# Sequence variation in a minibinder against a BPL/LPL catalytic domain-containing protein

The target was a BPL/LPL catalytic domain-containing protein.

Target sequence: MFSKIKIIHIDKTRSTQDTVIDYLQNDYFPSLLLVAKIQTGGRGRKDDDWHSPLGGFWATLGISTSIFLENSQLALFHYFTALLITRVIKEEYNLTVQIKWPNDILFSNKKLGGILIDYITGSQKNYLLIGMGVNLNNSSSEMPENLKSITVSIKDILGKSIPLEDFARKICFYTDQYFAPIVESNLEKIMRLIQEYNQYSRIYRRKVLLDDSKKYLCKGINRKGLMQFEGSEKNLNLTIDDLTRVKKIISD

Starting binder sequence: MVRVEKTLERVERNGRVYYRISNLRVTDPDGRVHRLAFPVYLMPGGAVEVGRVRLRVFSERRVEVEVD

Here is the predicted structure of the unmutated complex.
Amino acid sequence: MFSKIKIIHIDKTRSTQDTVIDYLQNDYFPSLLLVAKIQTGGRGRKDDDWHSPLGGFWATLGISTSIFLENSQLALFHYFTALLITRVIKEEYNLTVQIKWPNDILFSNKKLGGILIDYITGSQKNYLLIGMGVNLNNSSSEMPENLKSITVSIKDILGKSIPLEDFARKICFYTDQYFAPIVESNLEKIMRLIQEYNQYSRIYRRKVLLDDSKKYLCKGINRKGLMQFEGSEKNLNLTIDDLTRVKKIISD
Amino acid sequence: MVRVEKTLERVERNGRVYYRISNLRVTDPDGRVHRLAFPVYLMPGGAVEVGRVRLRVFSERRVEVEVD
């Protein structure tokens, strides 16, 4: 499923998240990475705009399959995609980033990248669409005014332009390591990847305030893809959709 | 005795019609609740499974419910 992923480069599209379906429905590529130089209608969570100018990595890993993916598997794909991106950034640029649960990659509290997963079921096939946006050569100074102070690119951090071609190949190189355990239900590998994810998670082992105005200790994600919160009166396990219930990380 | 709650929305993207299911909850006769963790998009004729229930959606007004 995740070996020998075809990489397809295009100059411009509205969103790789939508365009990748055209390639998957032709049945030539059960899995592929569609990479665009520019997106004119890039999407974030809840249809927020994702500015996608020349220089960044704007891609969707599209996977067609006849199997039905369960809630826990879909959640783990989300977390392990963040970890996959983190791995590539560390190996290529020797940079350590943080993961803001559930889908933001940060450097020094500025957004370096984001993830959007769509799961689409059809009459004969299902499609897992793993959208990835990473700011590479698109400097924050060139972003719209409302984004300049809250985003960062690899070029901003290193002070130089970087070659773009290797990023897509490296993503594909590590895909099997991070995703195969999910579909194989390999608990040992899943738990090792969870431990690795928690090390990069900004919220891990931090006290947080939830929407019930009570304090909880974040225990990290579990094998079912739930974020665990331990409180004095009760414990809560939250899904990716429960993000708005986390109000703030409590400073010590 | 199985209760199904959902939000179903017709969405068009790139010339394609999808049915987006969110807030999907299936309550068993014994009161146990099964929940879909995040939204799923269905092409016409696509299905989603939660608990012992399969929902197949052809349109906003044609949803087939199967209990295992």

The structures and binding outcomes below were all computed with a structural model; they are likely, but none has been verified by measurement.

## M43E+P44S

Variant M43E+P44S, scored against the target, gave a predicted gain in affinity over the starting design, and both mutations were carried forward. The result became the template, meaning the best design so far, against which the next candidate was compared. Both positions lie in a loop of the binder. M43 had rested against the target's I120, G122 and Y127, whereas E43 kept only G122, along with the backbone hydrogen bonds to T121. P44 had no steady partner, and S44 made only slight contact with the target's S123. Elsewhere, the binder's F38 gained contact with I117. Since position 43 lost apolar contact, the contacts do not clearly explain the gain.

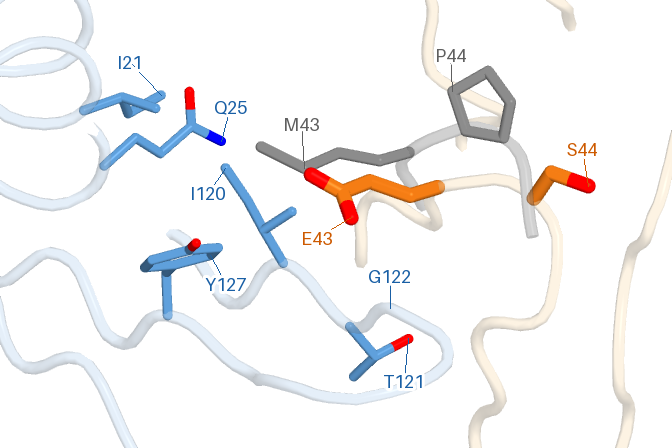
Close-up of M43E+P44S, with the old side chains in gray, the new ones in orange and the target's I21, Q25, I120, T121, G122 and Y127 in blue. These views use one predicted model apiece and draw its polar contacts as dashes; the discussion ignores those that don't recur across predictions.

## L42V

With L42V in place, binding to the target was predicted to be weaker than for the template, which therefore stayed as it was. L42 sits in strand 5 of the binder, where it lightly touched the target's T121. V42 touched the same residue just as lightly. Valine is smaller than leucine, so a loss of apolar bulk beside T121 may have contributed, although the listed contacts did not change.

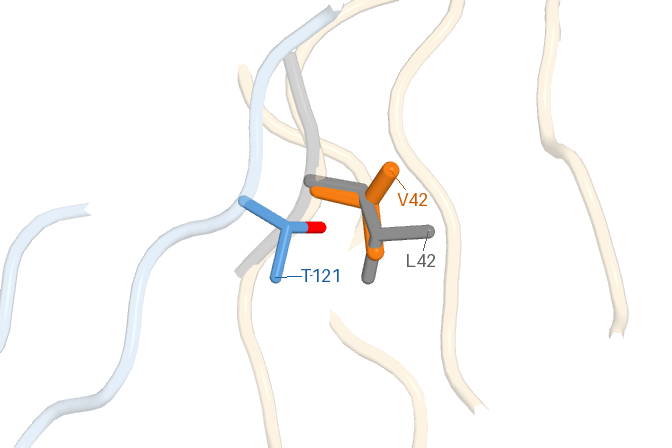
Close-up of L42V beside the target's T121.

## G45N+A47P

Predicted binding of the binder after G45N+A47P was far worse than that of the template, and neither mutation was kept. Both residues belong to strand 6. G45 had lain lightly against the target's G122 and S123, and N45 retained only S123. A47 had a backbone hydrogen bond to T121; P47 kept a hydrogen bond there and added contact with F68. The binder's R16 also gained contact with Q25. These contacts do not account for so large a loss, and the pair does not show which mutation was responsible.

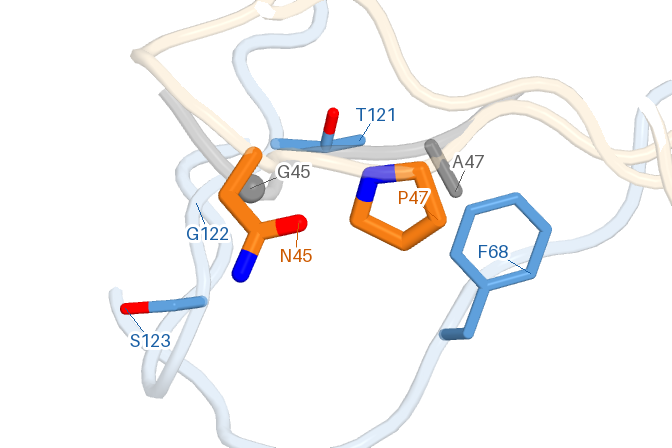
Close-up of G45N+A47P, with the target's F68, T121, G122 and S123.

## E43D+G45N

With E43D+G45N in place, predicted binding fell sharply, and the template was retained. D43, in the loop, preserved the backbone hydrogen bonds to the target's T121 but lost the contact that E43 had made with G122. N45, in strand 6, settled against S123. The binder's Y41 gained contact with D118, while A37 lost its backbone hydrogen bonds with D241. Aspartate carries the same charge as glutamate on a shorter side chain, which may explain the lost contact at G122. The pair alone could not divide the blame.

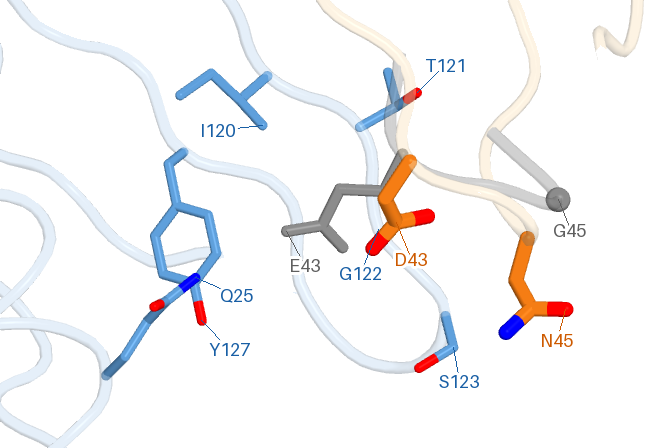
Close-up of E43D+G45N, with the target's Q25, I120, T121, G122, S123 and Y127.

## E43D

Variant E43D, scored against the target, gave a predicted loss in affinity, so E43 stayed in the template. As in the previous candidate, D43 kept the backbone hydrogen bonds to the target's T121 and lost contact with G122; the binder's R16 also lost contact with I21. With charge unchanged, the shorter side chain is the likeliest reason. The loss was smaller than for E43D+G45N, which suggests that G45N did further harm in that pair.

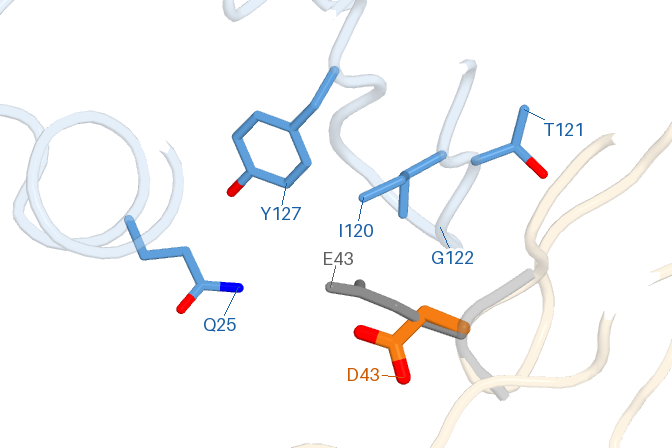
Close-up of E43D, with the target's Q25, I120, T121, G122 and Y127.

## N14Q

With N14Q in place, binding to the target was predicted to be about the same as for the template, which was left unchanged. N14 lies in a loop facing a target helix, where it touched D18 and hydrogen-bonded to D22. Q14 kept both interactions and extended its contact to I21 and D22, while the binder's R16 gained contact with Q25. Glutamine has the same amide group on a longer side chain, so the similar result was probably due to the preserved polar character. The added contacts brought no predicted benefit.

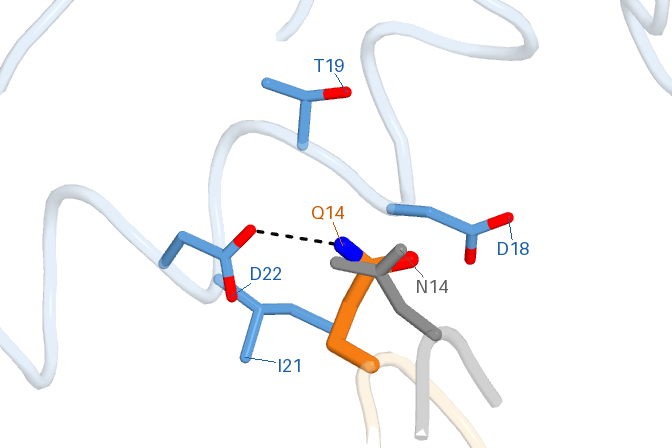
Close-up of N14Q, with the target's D18, T19, I21 and D22.

## E43M+E49R

Predicted binding of the binder after E43M+E49R was on par with that of the template, and neither mutation was adopted. M43 regained the contacts with the target's I120 and Y127, kept G122, and retained the backbone hydrogen bonds to T121. In strand 6, E49 had rested against F68; R49 did the same and formed a salt bridge with E70, as expected for opposite charges. Because the mutations were tested together, a benefit from one could have hidden a cost from the other.

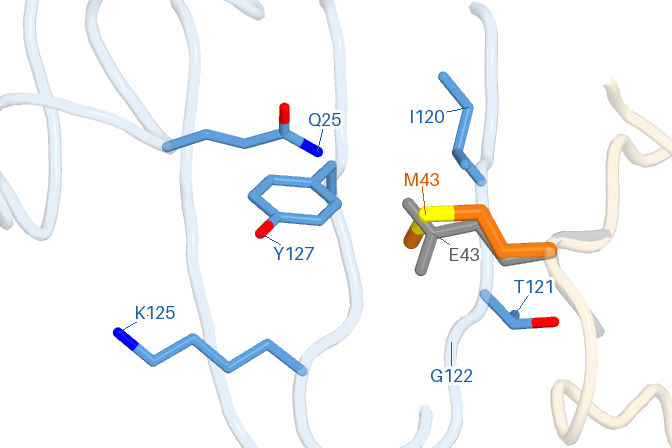
Close-up of the E43M part of this candidate, with the target's Q25, I120, T121, G122, K125 and Y127.

## A37P

With A37P in place, predicted binding rose, and P37 was carried into a new template. A37, in the loop before strand 5, had touched the target's A75, with backbone hydrogen bonds to N71 and D241. P37 kept the bonds with D241 but not the one to N71, and made contact with N71, L74, A75 and I240. The binder's R35 also moved out of the neighborhood of the like-charged R245. Proline's larger apolar surface probably suited the hydrophobic patch around L74 and I240.

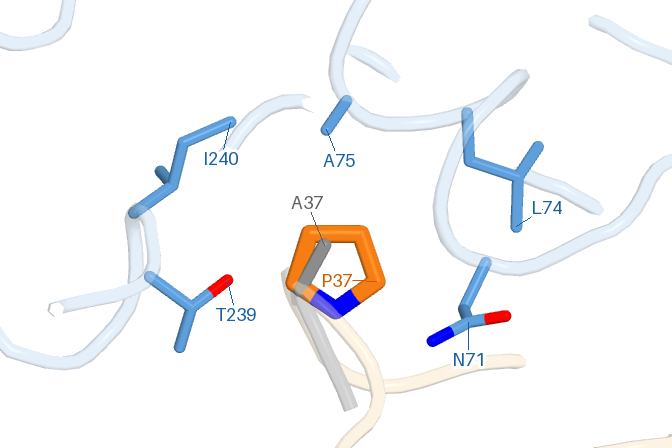
Close-up of A37P, with the target's N71, L74, A75, T239 and I240.

## P37V+E43R

Variant P37V+E43R, scored against the target, gave a large predicted loss in affinity, and the template kept P37 and E43. V37 touched the target's N71 and A75 but no longer reached L74 or I240, and it exchanged the backbone hydrogen bonds with D241 for one to N71. R43 retained the backbone hydrogen bonds to T121 and lost contact with G122. The reduced apolar contact at position 37 may have contributed, but the shares of the two mutations remain unknown.

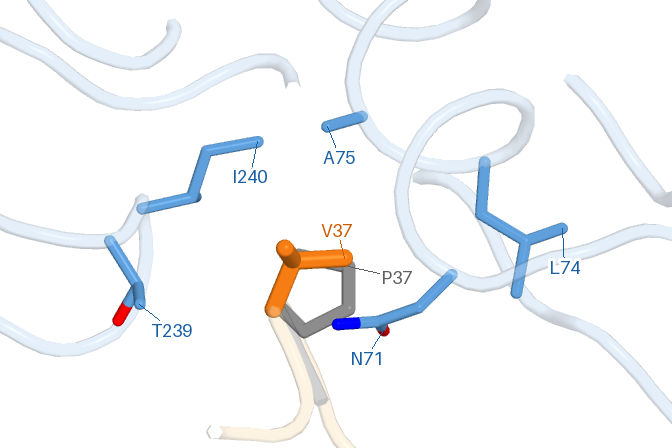
Close-up of the P37V part of this candidate, with the target's N71, L74, A75, T239 and I240.

## E43S

With E43S in place, binding to the target was predicted to be weaker than for the template, which again kept E43. S43 maintained the backbone hydrogen bonds to the target's T121, and its side chain added another to the backbone of that residue. Contact with G122 disappeared. Serine is smaller than glutamate and uncharged, so its extra hydrogen bond probably did not make up for the lost side-chain reach.

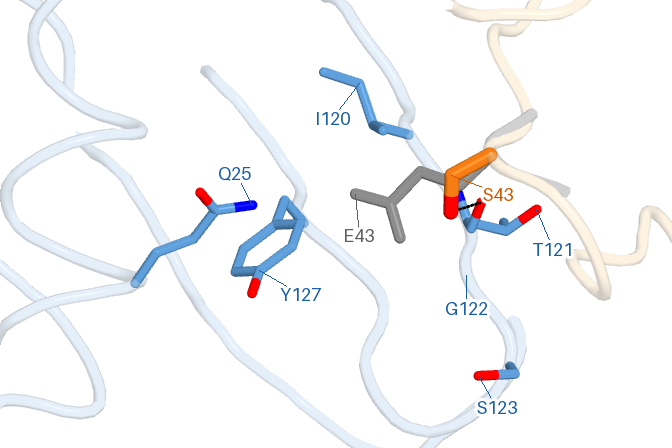
Close-up of E43S, with the target's Q25, I120, T121, G122, S123 and Y127.

## R13F+N14F

Predicted binding of the binder after R13F+N14F was worse than that of the template, so both original residues stayed. R13, at the end of strand 1, had formed salt bridges with the target's D18 and D118, despite lying near the like-charged R43. F13 only grazed D18. In the adjoining loop, F14 kept N14's contact with D18 and added the target's R14. Phenylalanine cannot replace arginine's charge beside these aspartates, which probably explains part of the loss, though N14F was not tested separately.

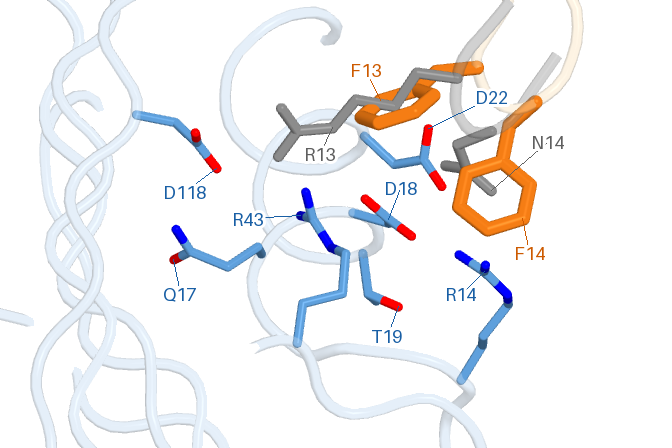
Close-up of R13F+N14F, with the target's R14, Q17, D18, T19, D22, R43 and D118.

## F38Y

With F38Y in place, predicted binding fell sharply, and F38 remained in the template. This loop residue had rested against the target's L74, I117 and I240. Y38 kept all of these contacts, and its side chain hydrogen-bonded to the backbone of L74. The binder's R35 again lay near the like-charged R245. The contacts therefore do not explain the size of the loss; a polar hydroxyl among mainly apolar neighbors is one possible cause.

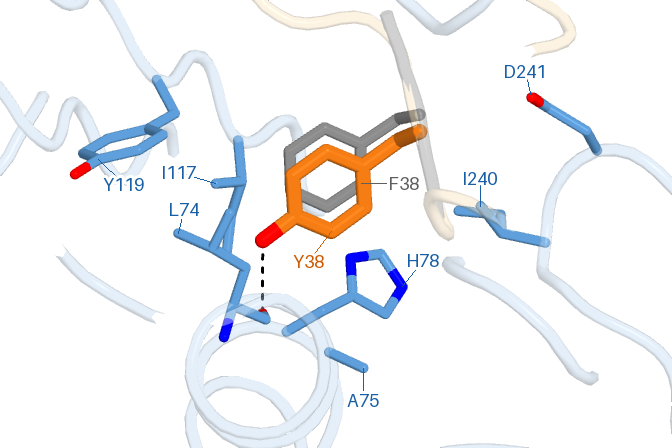
Close-up of F38Y, with the target's L74, A75, H78, I117, Y119, I240 and D241.

## E49L+V50H

Variant E49L+V50H, scored against the target, gave a predicted loss in affinity, and the template was unchanged. Both positions are in strand 6. E49 had only lightly touched the target's F68, against which L49 lay more firmly. V50 had skimmed N71, while H50 contacted it and formed a hydrogen bond. Both sites thus gained contact in a weaker candidate, a result the contacts do not explain, and the two effects could not be separated.

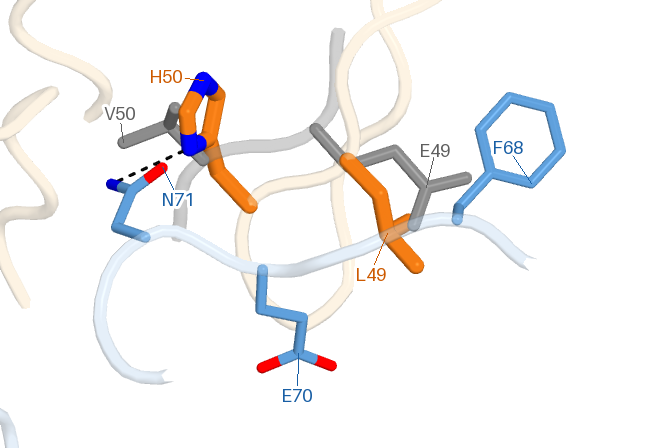
Close-up of E49L+V50H, with the target's F68, E70 and N71.

## P37N

With P37N in place, binding to the target was predicted to be weaker than for the template, and P37 was retained. N37 formed hydrogen bonds with N71 of the target through both its backbone and its side chain, and it still touched A75. It lost contact with L74 and I240, as well as the backbone hydrogen bonds with D241. A polar side chain probably matched this largely apolar patch less well than proline did.

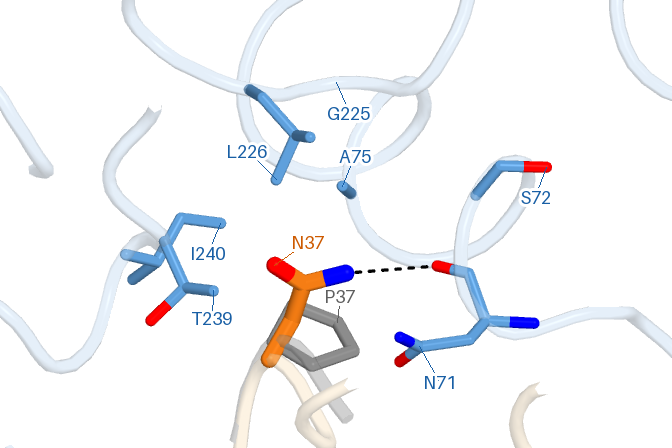
Close-up of P37N, with the target's N71, S72, A75, G225, L226, T239 and I240.

## L42F+E49R

Predicted binding of the binder after L42F+E49R was better than that of the template, and both mutations were carried forward. In strand 5, F42 lay firmly against the target's T121, which L42 had only grazed. In strand 6, R49 exchanged E49's light contact with F68 for contact with E70 and backbone hydrogen bonds with N71. Elsewhere, the side chain of N14 gained a hydrogen bond to the backbone of D18, R16 gained contact with Q25, and F38 lost I240. Phenylalanine's greater bulk and arginine's charge opposite E70 both offer plausible reasons, but the gain belongs to the pair.

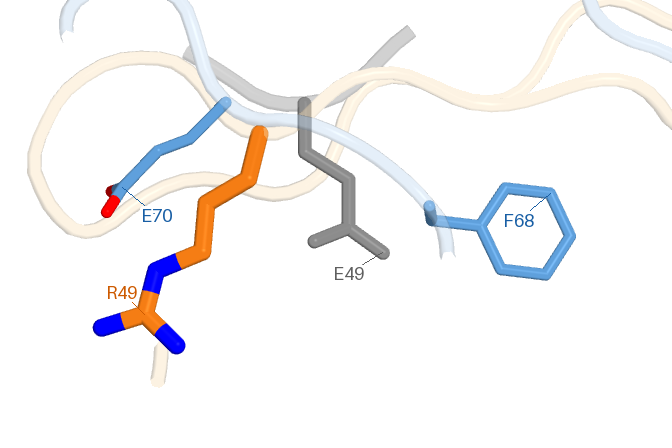
Close-up of the E49R part of this candidate, with the target's F68 and E70.

## S44A

With S44A in place, predicted binding stayed level, and S44 was kept. In the loop, A44 made the same slight contact with the target's S123 as S44 had. The serine hydroxyl therefore appeared to matter little here, consistent with a position at the edge of the interface.

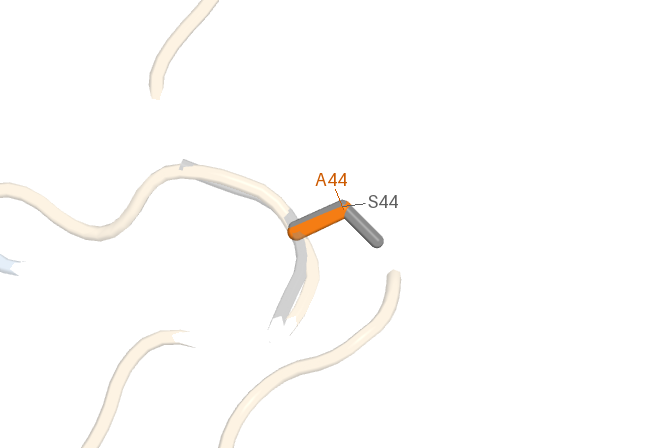
Close-up of S44A, where no target residue lies near enough to be drawn.

## V48T+R56A

Variant V48T+R56A, scored against the target, gave a large predicted loss in affinity, and neither mutation was kept. V48, in strand 6, had lightly touched the target's L69, L74 and Y119; R56, in strand 7, had brushed F68. The model did not place this candidate reliably on the target, so its new contacts cannot be compared. Threonine's polar hydroxyl may have suited the apolar surroundings of V48 poorly, but the effect of R56A was not isolated.

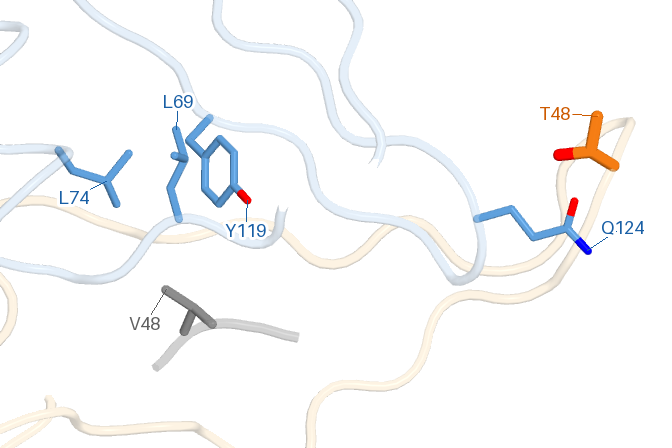
Close-up of the V48T part of this candidate, laid onto the earlier design's pose, with the target's L69, L74, Y119 and Q124.

## The final design

The last template was the best design overall, with a predicted affinity far better than that of the starting design. It combined A37P, L42F, M43E, P44S and E49R.

Final binder sequence: MVRVEKTLERVERNGRVYYRISNLRVTDPDGRVHRLPFPVYFESGGAVRVGRVRLRVFSERRVEVEVD

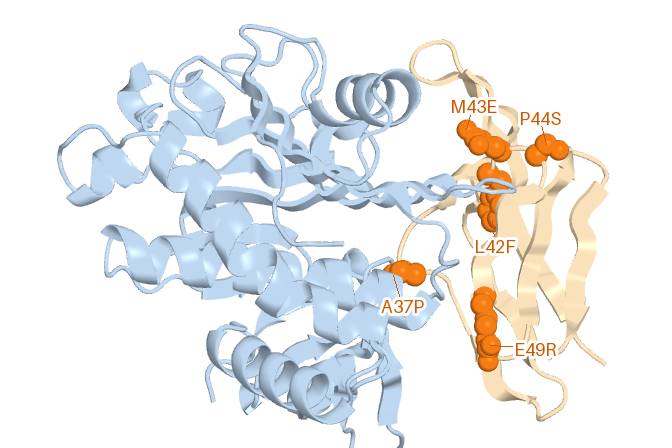
The whole final complex, with the target in pale blue, the binder in pale orange and the side chains that differ from the start as orange spheres.

## What this target wants from a binder

The predictions favored a compact apolar residue at position 37, facing the target's N71, L74, A75 and I240. Proline outperformed alanine and asparagine; valine failed only in a pair. Position 38 needed phenylalanine against L74 and I117, and even the change to tyrosine was costly.

At position 43, glutamate was preferred to aspartate and serine, but its advantage over methionine was never isolated. In strand 5, leucine was preferred to valine at position 42, and phenylalanine was favored there only together with R49. That arginine suits the acidic E70, though its separate contribution is unknown.

Along the target's D18, D22 and D118, the modelled interface relied on basic R13 and R16 and polar N14. Replacing R13 and N14 together with phenylalanine was unfavorable, while glutamine was tolerated at position 14. Position 44 accepted serine or alanine equally.

The predictions advised against asparagine at G45, which appeared to deepen the loss caused by E43D. They also urged caution with A47P, V50H, V48T and R56A, each of which was tested only in a losing pair. More contacts or hydrogen bonds did not reliably mean stronger predicted binding: the fit of size, charge and polarity to each site seemed the better guide.